The site considered here, on a bacterial mannose-6-phosphate isomerase, poses a problem of charge. It is rich in aspartate and glutamate, with a few basic and hydrophobic side chains among them. A charged group gives up favorable contact with water when a binder covers it, so the binder has to offer something in return while also fitting the shape of the surface.

The target sequence is: MSDDYTTGKDRGKQPFVVNIEDASVENSHYRRTLWTGEHLQLTVMSIDVGDDVGLEVHPDNDQFLRVEQGAGRTEMGPAEDDLNFVREVKDDDVIMVPAGTWHNVVNTGDTPLKLYALYGPPDHEPGTVHPAHKDAEKDPNED

The starting design, a helical minibinder of 69 residues, is: MSIREEIARLMRELREAVERGDFVRAYRLVRRLDKLIARIDDEEAYEALKRVGRELFAAYGEWLARRLQ

The two are predicted to dock like this:
């Protein structure tokens, strides 16, 4: 039985159970945190056709992403201009990103790419909601 | 130059970067365009950028496939 994940409220610091496929597939926001604790943060993402997560690097976080629906490509490497690890990804694939690794995930399909991610430690402010990619670019709490 | 005029200019540069296979520059241009479009909340420009994004990702994918051979 899933707890309520539809209200935009981050449920962190409390026990929490969710069907992550339902939460991921039903999510229409570019990014939304679901649960933020001391050491882990759970988010869901929906990436429009022609869009991406965005090339970036997290010096202090490992990141786990899992594709719940759609098709994409992950691109990783030691530098912005040296993305030398490239893989196609689809339903049920996991993408592991070590701290300090430049990375992107691009939507290569013709439907929204549905993902969930774990950051260790947390990366985003608890309760962050970005309805579209442009809203992430406006957020003063995002780099 | 207005923000809309700057967006149009950068979109042209993005298409040119994709055509010549300058993917590092293409990704930088997409990021800059995301920020400018967000400033004025321009839905049409956002949709136009997504269309070019599809072309970029396809071209980059083809380039990567050839490089790996």
């Amino acid at each position: 039985m899933s707890d309520d994940y539809t209200t935009g409220k981050d449920r962190g610091k409390q026990p929490f159970v969710v069907n992550i496929e339902d939460a991921s597939v039903e999510n229409s926001h570019y990014r939304r945190t679901l649960w933020t604790g001391e050491h882990l943060q759970l988010t869901v993402m929906s990436i429009d056709v022609g869009d991406d997560v965005g090339l970036e690097v997290h010096p202090d976080n490992d990141q786990f992403l899992r594709v719940e629906q759609g098709a994409g490509r992950t691109e990783m490497g030691p530098a912005e201009d040296d993305l030398n690890f490239v893989r196609e990804v689809k339903d049920d694939d996991v993408i592991m990103v070590p701290a300090g690794t430049w990375h992107n995930v691009v939507n290569t399909g013709d439907t929204p790419l549905k993902l969930y991610a774990l950051y260790g430690p947390p990366d985003h402010e608890p309760g962050t909601v970005h309805p579209a990619h442009k809203d992430a670019e406006k957020d003063p709490n995002e780099d | 130059m207005s923000i809309r005029e700057e967006i149009a200019r950068l979109m042209r540069e993005l298409r040119e970067a994709v055509e010549r296979g300058d993917f590092v520059r293409a990704y930088r241009l997409v990021r800059r365009l995301d920020k400018l479009i967000a400033r004025i909340d321009d839905e049409e420009a956002y949709e136009a950028l997504k269309r070019v994004g599809r072309e970029l990702f396809a071209a980059y994918g083809e380039w990567l496939a050839r490089r790996l051979q």

None of these binders has been made or tested; the structures and the effects on binding are all predictions. The binder meets the target with its second and third helices. Each mutant changes one binder residue in the best design so far and is compared with that design.

## Mutant 1: G61Q

The predicted grip of the G61Q mutant on the target loosens sharply. G61, in helix 3, only grazes the target's R73, and with glutamine there the binder has no reliable modelled position on the target. Glycine has no side chain, so a reasonable inference is that the helix lies too close to the target here to admit one this large. The starting design stays.

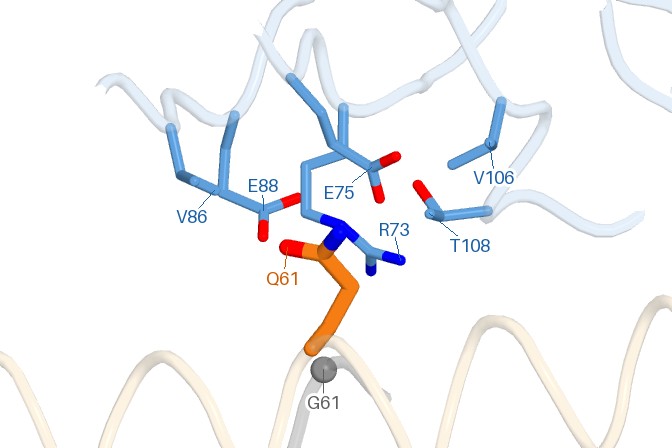
G61Q laid onto the earlier design's pose near target R73, E75, V86 and E88, with the old side chain gray, the new one orange and target residues blue. These views use one predicted model apiece and draw its polar contacts as dashes; only those that persist from model to model count as bonds in the text.

## Mutant 2: G53K

G53K is predicted to help binding greatly. G53, also in helix 3, merely brushes the target's G50. Lysine packs against target D51 and forms salt bridges with both D51 and D52. Its flexible chain carries a positive charge to an acidic loop that glycine leaves unanswered, which probably explains the gain. In helix 2, Y27 also gains a hydrogen bond to target N104, and R31 a salt bridge to target E80. This mutant becomes the best design so far.

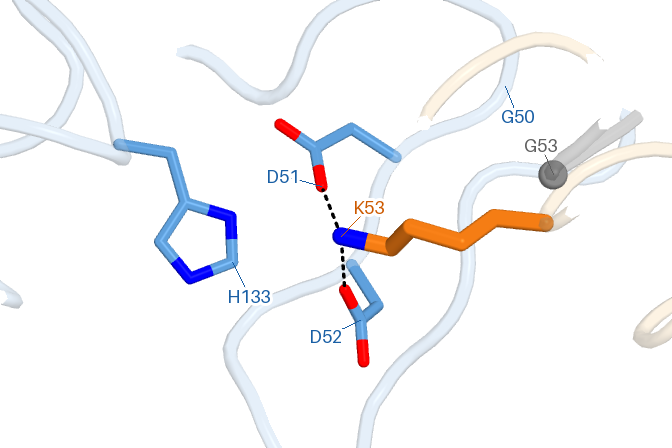
G53K with target G50, D51, D52 and H133.

## Mutant 3: Y46E

Y46E is likely a setback for predicted binding. Y46, in helix 3, hydrogen bonds to target D51 and the backbone of target H133, and packs against H133 and K134. Glutamate keeps only K134, now with a salt bridge, while the binder's E43 loses its own bridge to that lysine. Trading one salt bridge for another apparently cannot repay the loss of tyrosine's broad ring and hydrogen bonds. Y46 stays.

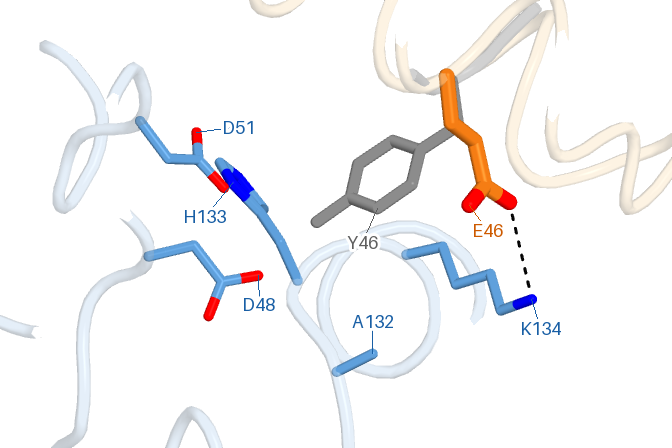
Y46E with target D51, H133 and K134.

## Mutant 4: Y27R

Grafting Y27R onto the best design so far leaves its predicted grip about the same. Y27 rests on the target's L55 and hydrogen bonds to its E75 and N104. Arginine gives these up and packs against target L83 instead. Perhaps a long side chain with a flat tip finds enough alternative surface to compensate. With no gain, tyrosine is kept.

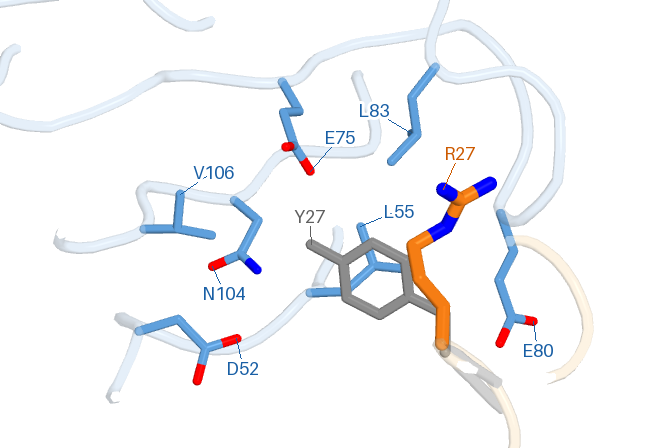
Y27R with target L55, E75, L83 and N104.

## Mutant 5: F57L

Swap in F57L and the binder is expected to be much weaker. F57, in helix 3, packs against target D51, D52 and V106, and its backbone hydrogen bonds to target R73. Leucine keeps all these partners, so they do not explain the drop, although the binder's R31 loses its packing on target L55 and W102. A broad aromatic ring may fill this space better than a smaller, branched side chain. F57 is retained.

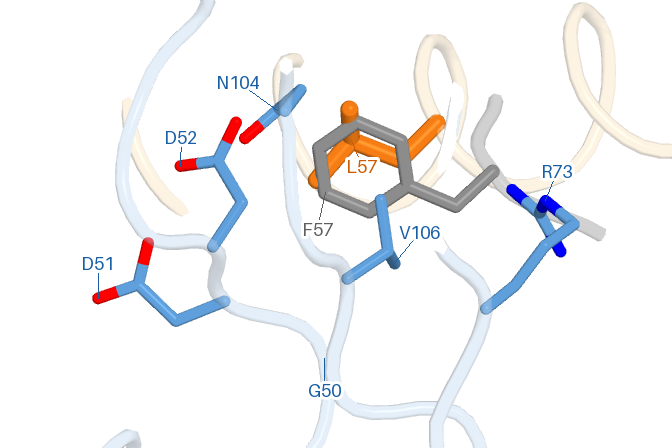
F57L with target D51, D52, R73 and V106.

## Mutant 6: K53R

The modelled grip of the K53R mutant loosens. Arginine reproduces lysine's packing on target D51 and its salt bridges to D51 and D52, so the local contacts offer no explanation. Elsewhere, the binder's R31 loses touch with target W102, and its A38 with target K134. The bulkier guanidinium group may shift the binder's seating: equal charge does not make two residues interchangeable. Lysine remains.

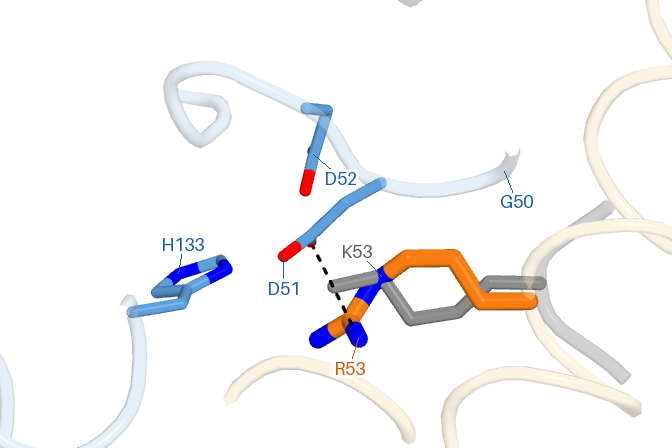
K53R with target D51 and D52.

## Mutant 7: G61D

G61D is predicted to hurt binding badly. Where glycine hardly meets the target, aspartate makes a salt bridge to the target's R73, but also sits near the like charge of its E88. Repulsion may contribute, yet neutral glutamine is also heavily penalized here, so crowding is the inference that fits both. Glycine stays.

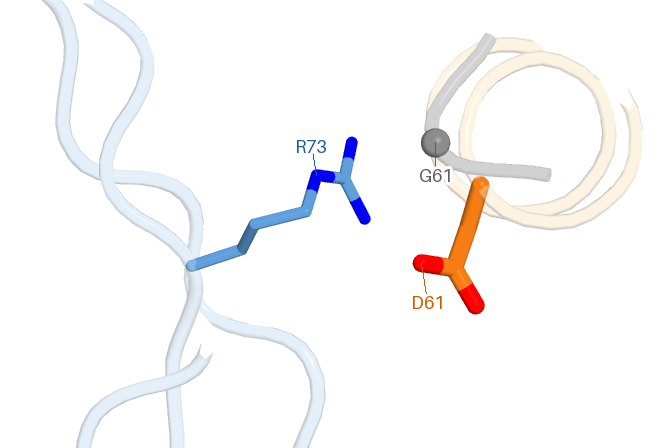
G61D with target R73.

## Mutant 8: Y27Q

Y27Q is likely a step backward in predicted affinity. Tyrosine's packing on target L55 and hydrogen bonds to target E75 and N104 give way to glancing contact with target L55, E75 and L83. The binder's R31 also loses its packing. Since arginine is tolerated without those hydrogen bonds, glutamine's smaller size may be the difficulty. The mutation is dropped.

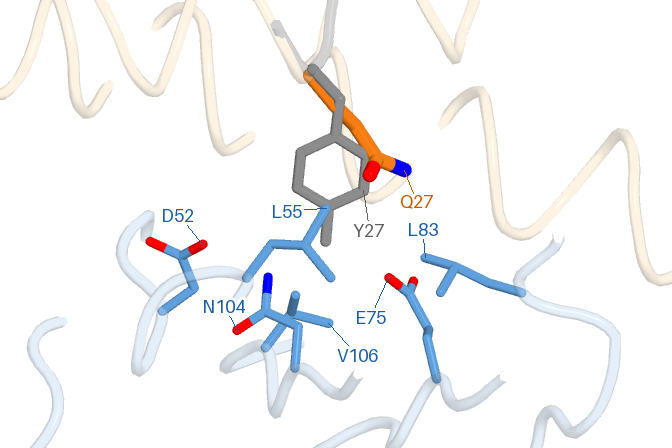
Y27Q with target L55, E75, L83 and N104.

## Mutant 9: K53A

Grafting K53A onto the best design so far greatly loosens its computed grip. Alanine makes no lasting contact with the target, forfeiting the packing on target D51 and the salt bridges to D51 and D52. This is a useful control, because alanine, like lysine, favors a helix more than glycine does. The benefit of K53 therefore seems to come from its reach and charge more than from steadying the helix. K53 is kept.

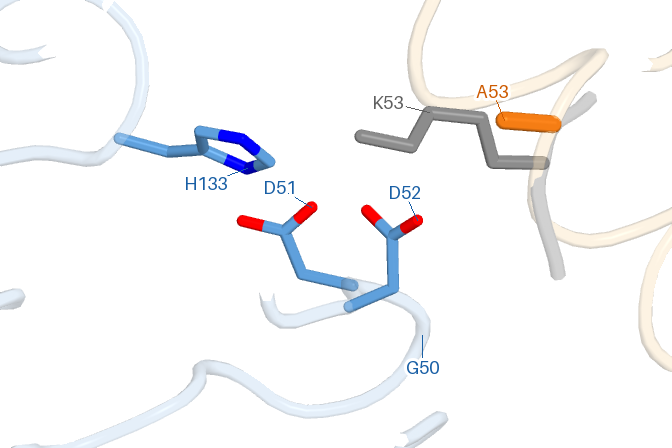
K53A with target G50, D51 and D52.

## Mutant 10: L68M

Swap in L68M and the binder is predicted to bind much as before. L68, at the end of helix 3, packs against the target's V86, whereas methionine has no consistent target partner. That contact, at the edge of the interface, appears to be worth little. Leucine stays by default.

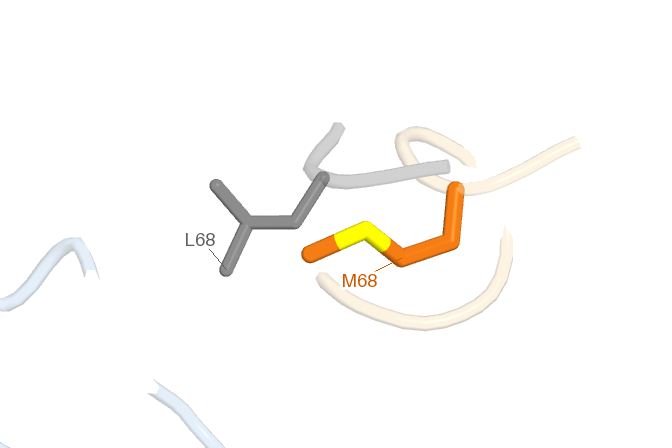
L68M with the old binder laid onto the new pose, and no target residue close enough to be drawn.

## Mutant 11: E43R

The expected grip of the E43R mutant weakens. E43, early in helix 3, forms a salt bridge with the target's K134, and arginine finds no stable contact to replace it. Although the site is acidic overall, this position faces a positive charge, and the local partner seems to be what counts. E43 remains.

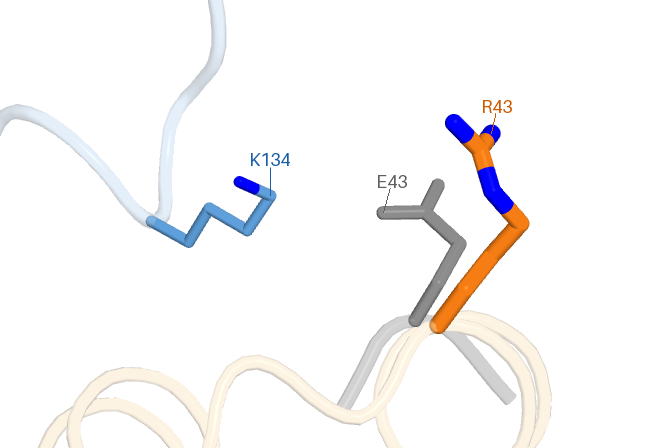
E43R with target K134.

## Mutant 12: V24G

V24G is computed to hurt binding. V24, in helix 2, packs against the target's D81, and glycine loses that contact. Even a charged residue has carbon atoms on which a nonpolar side chain can rest. The cost may come from losing this packing, from glycine's tendency to loosen a helix, or both. Valine is kept.

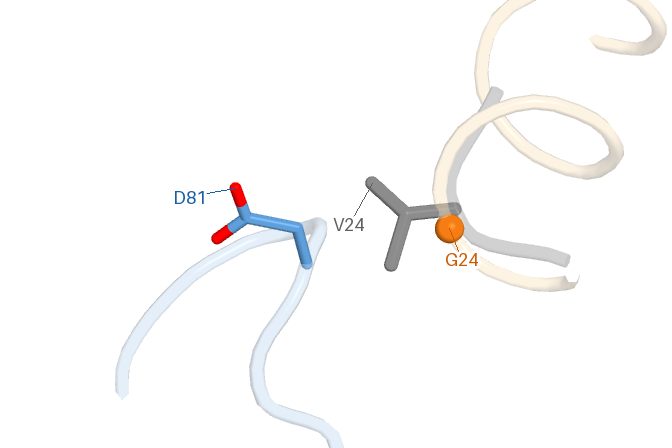
V24G with target D81.

## Mutant 13: R31S

R31S is likely a setback for modelled binding. R31 does two jobs from helix 2: it packs against target L55 and W102, and it forms a salt bridge with target E80. Serine, short and uncharged, does neither. A long, basic side chain appears to suit this mixed hydrophobic and acidic patch, though this mutant cannot tell us which job matters more. R31 stays.

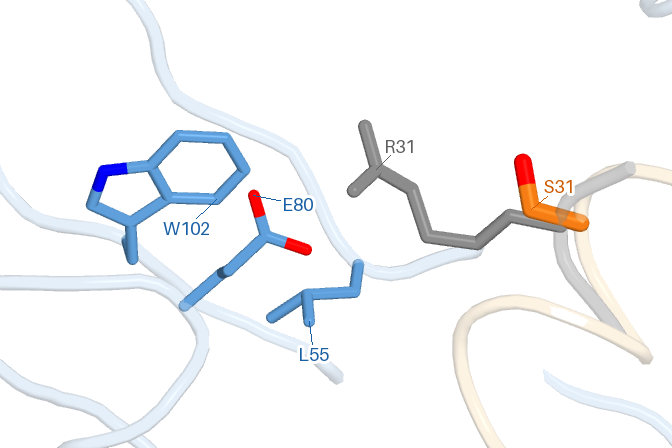
R31S with target L55, E80 and W102.

## Mutant 14: K35E

Grafting K35E onto the best design so far loosens its predicted grip. K35, in helix 2, makes salt bridges with the target's E137 and D143. Glutamate only skims E137. The reversal removes both attractions and brings negative charge toward an acidic stretch, which plausibly accounts for the loss. Lysine is retained.

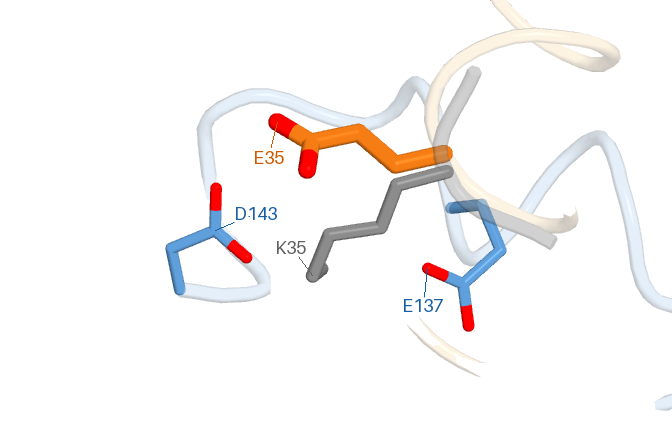
K35E with target E137 and D143.

## Mutant 15: D34K

Swap in D34K and the predicted binding ends up far weaker. D34, in helix 2, packs against target E137 and lies near the like charges of target D52 and E137. Lysine keeps the packing and gains a salt bridge to E137, which looks favorable in isolation. However, the binder's K35 loses its bridge to E137, and the binder's A38 and D41 both lose contact with target K134. The new lysine may compete with its neighbor and unsettle this part of the interface. D34 stays.

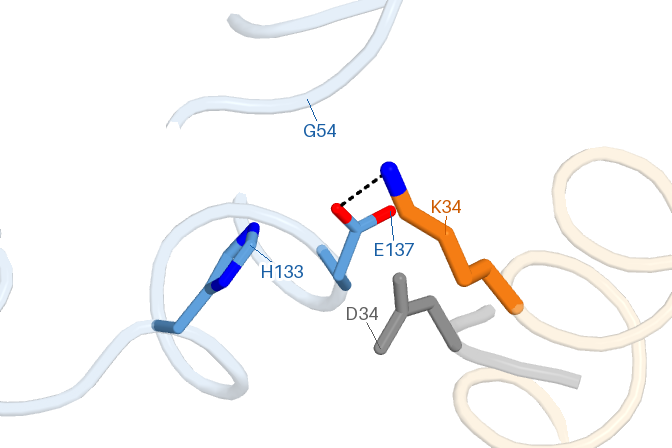
D34K with target G54, H133 and E137.

## Mutant 16: L56F

The predicted grip of the L56F mutant tightens markedly. Neither leucine nor phenylalanine at this helix 3 position keeps contact with the target, so direct contacts do not explain the gain. Elsewhere, the binder's Y46 gives up its hydrogen bond to target D51, but gains packing on target A132 and a hydrogen bond to the backbone of target K134. The binder's R31 loses target W102, and its D41 loses target K134. Possibly the larger ring alters packing within the binder and thus how its helices are presented. This mutant, carrying G53K/L56F, becomes the best design so far.

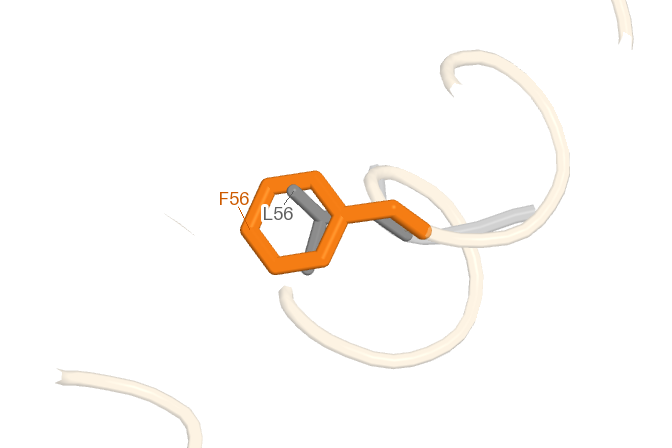
L56F, with no target residue near enough to be drawn.

## Mutant 17: L68Y

L68Y is predicted neither to help nor to hurt binding. The binder's L68 now packs against target N84 and V86. Tyrosine instead packs against target L83 and N84 and hydrogen bonds to target D82. As with methionine, the contacts change without consequence, suggesting a permissive position. Leucine remains.

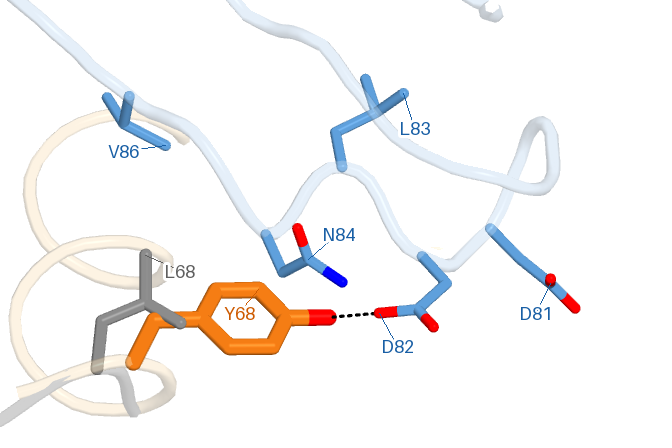
L68Y with target D82, L83, N84 and V86.

## Mutant 18: V24L

V24L is likely a wash for predicted affinity. Leucine packs against target D81 just as valine does, while the binder's Y60 loses contact with target L83. Taken with the glycine result, this suggests that a modest nonpolar side chain is enough here and extra bulk adds nothing. Valine stays.

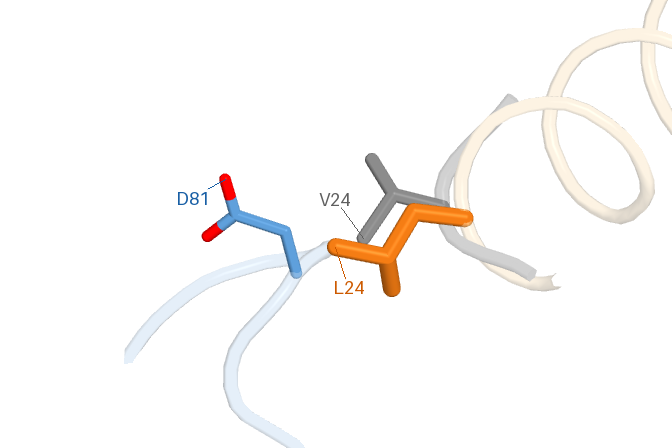
V24L with target D81.

## Mutant 19: Y27Q

Grafting Y27Q onto the best design so far, which now includes F56, loosens its computed grip. This time glutamine keeps the packing on target L55 and hydrogen bonds to the backbone of target E80, but tyrosine's bonds to target E75 and N104 are still lost. The binder's R31 again loses its packing on L55. A penalty in both backgrounds supports the inference that this position prefers a larger side chain. Y27 is kept.

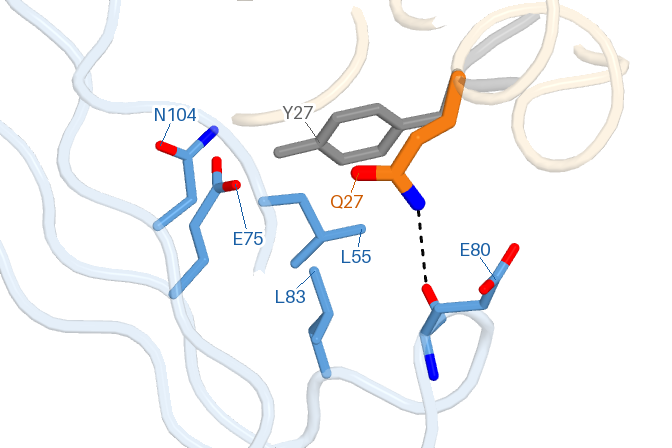
Y27Q with target L55, E75, E80 and N104.

## The resulting design

The best design overall carries G53K/L56F. It is predicted to bind far better than the starting design, and its interface is modelled with confidence.

Its sequence is: MSIREEIARLMRELREAVERGDFVRAYRLVRRLDKLIARIDDEEAYEALKRVKREFFAAYGEWLARRLQ

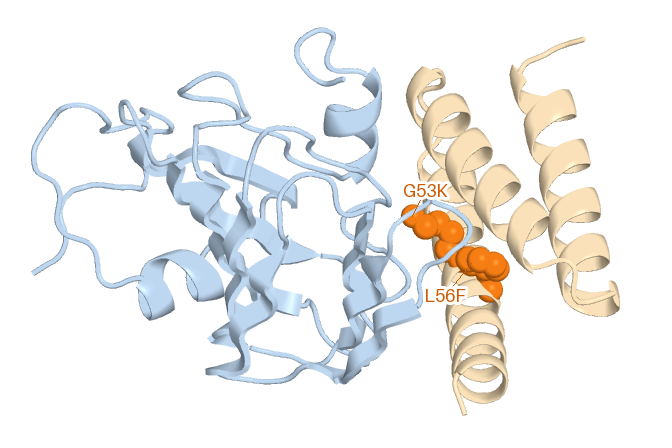
The whole final complex, with the target pale blue, the binder pale orange and the side chains changed by G53K/L56F as orange spheres.

## What this target wants

The predictions favor charges matched to local partners. The clearest case is lysine at binder position 53, facing target D51 and D52; arginine does less well, and glycine or alanine much less well. The binder's R31 pairs with target E80, its K35 with target E137, and its E43 with target K134.

They also favor large side chains at the main packing positions: phenylalanine at 57 against target D52 and V106, tyrosine at 46 along target A132 to K134, and tyrosine at 27 over target L55, where arginine is tolerated but glutamine is penalized. Phenylalanine is favored at 56 too, apparently acting indirectly. Position 24 accepts valine or leucine against target D81, and position 68 accepts leucine, methionine or tyrosine.

The predictions argue against shrinking these packing residues, reversing paired charges, or replacing G61, which seems to leave needed room near target R73. They also warn against judging a mutation by one new salt bridge: Y46E, G61D and D34K each make one, and each is predicted to weaken binding.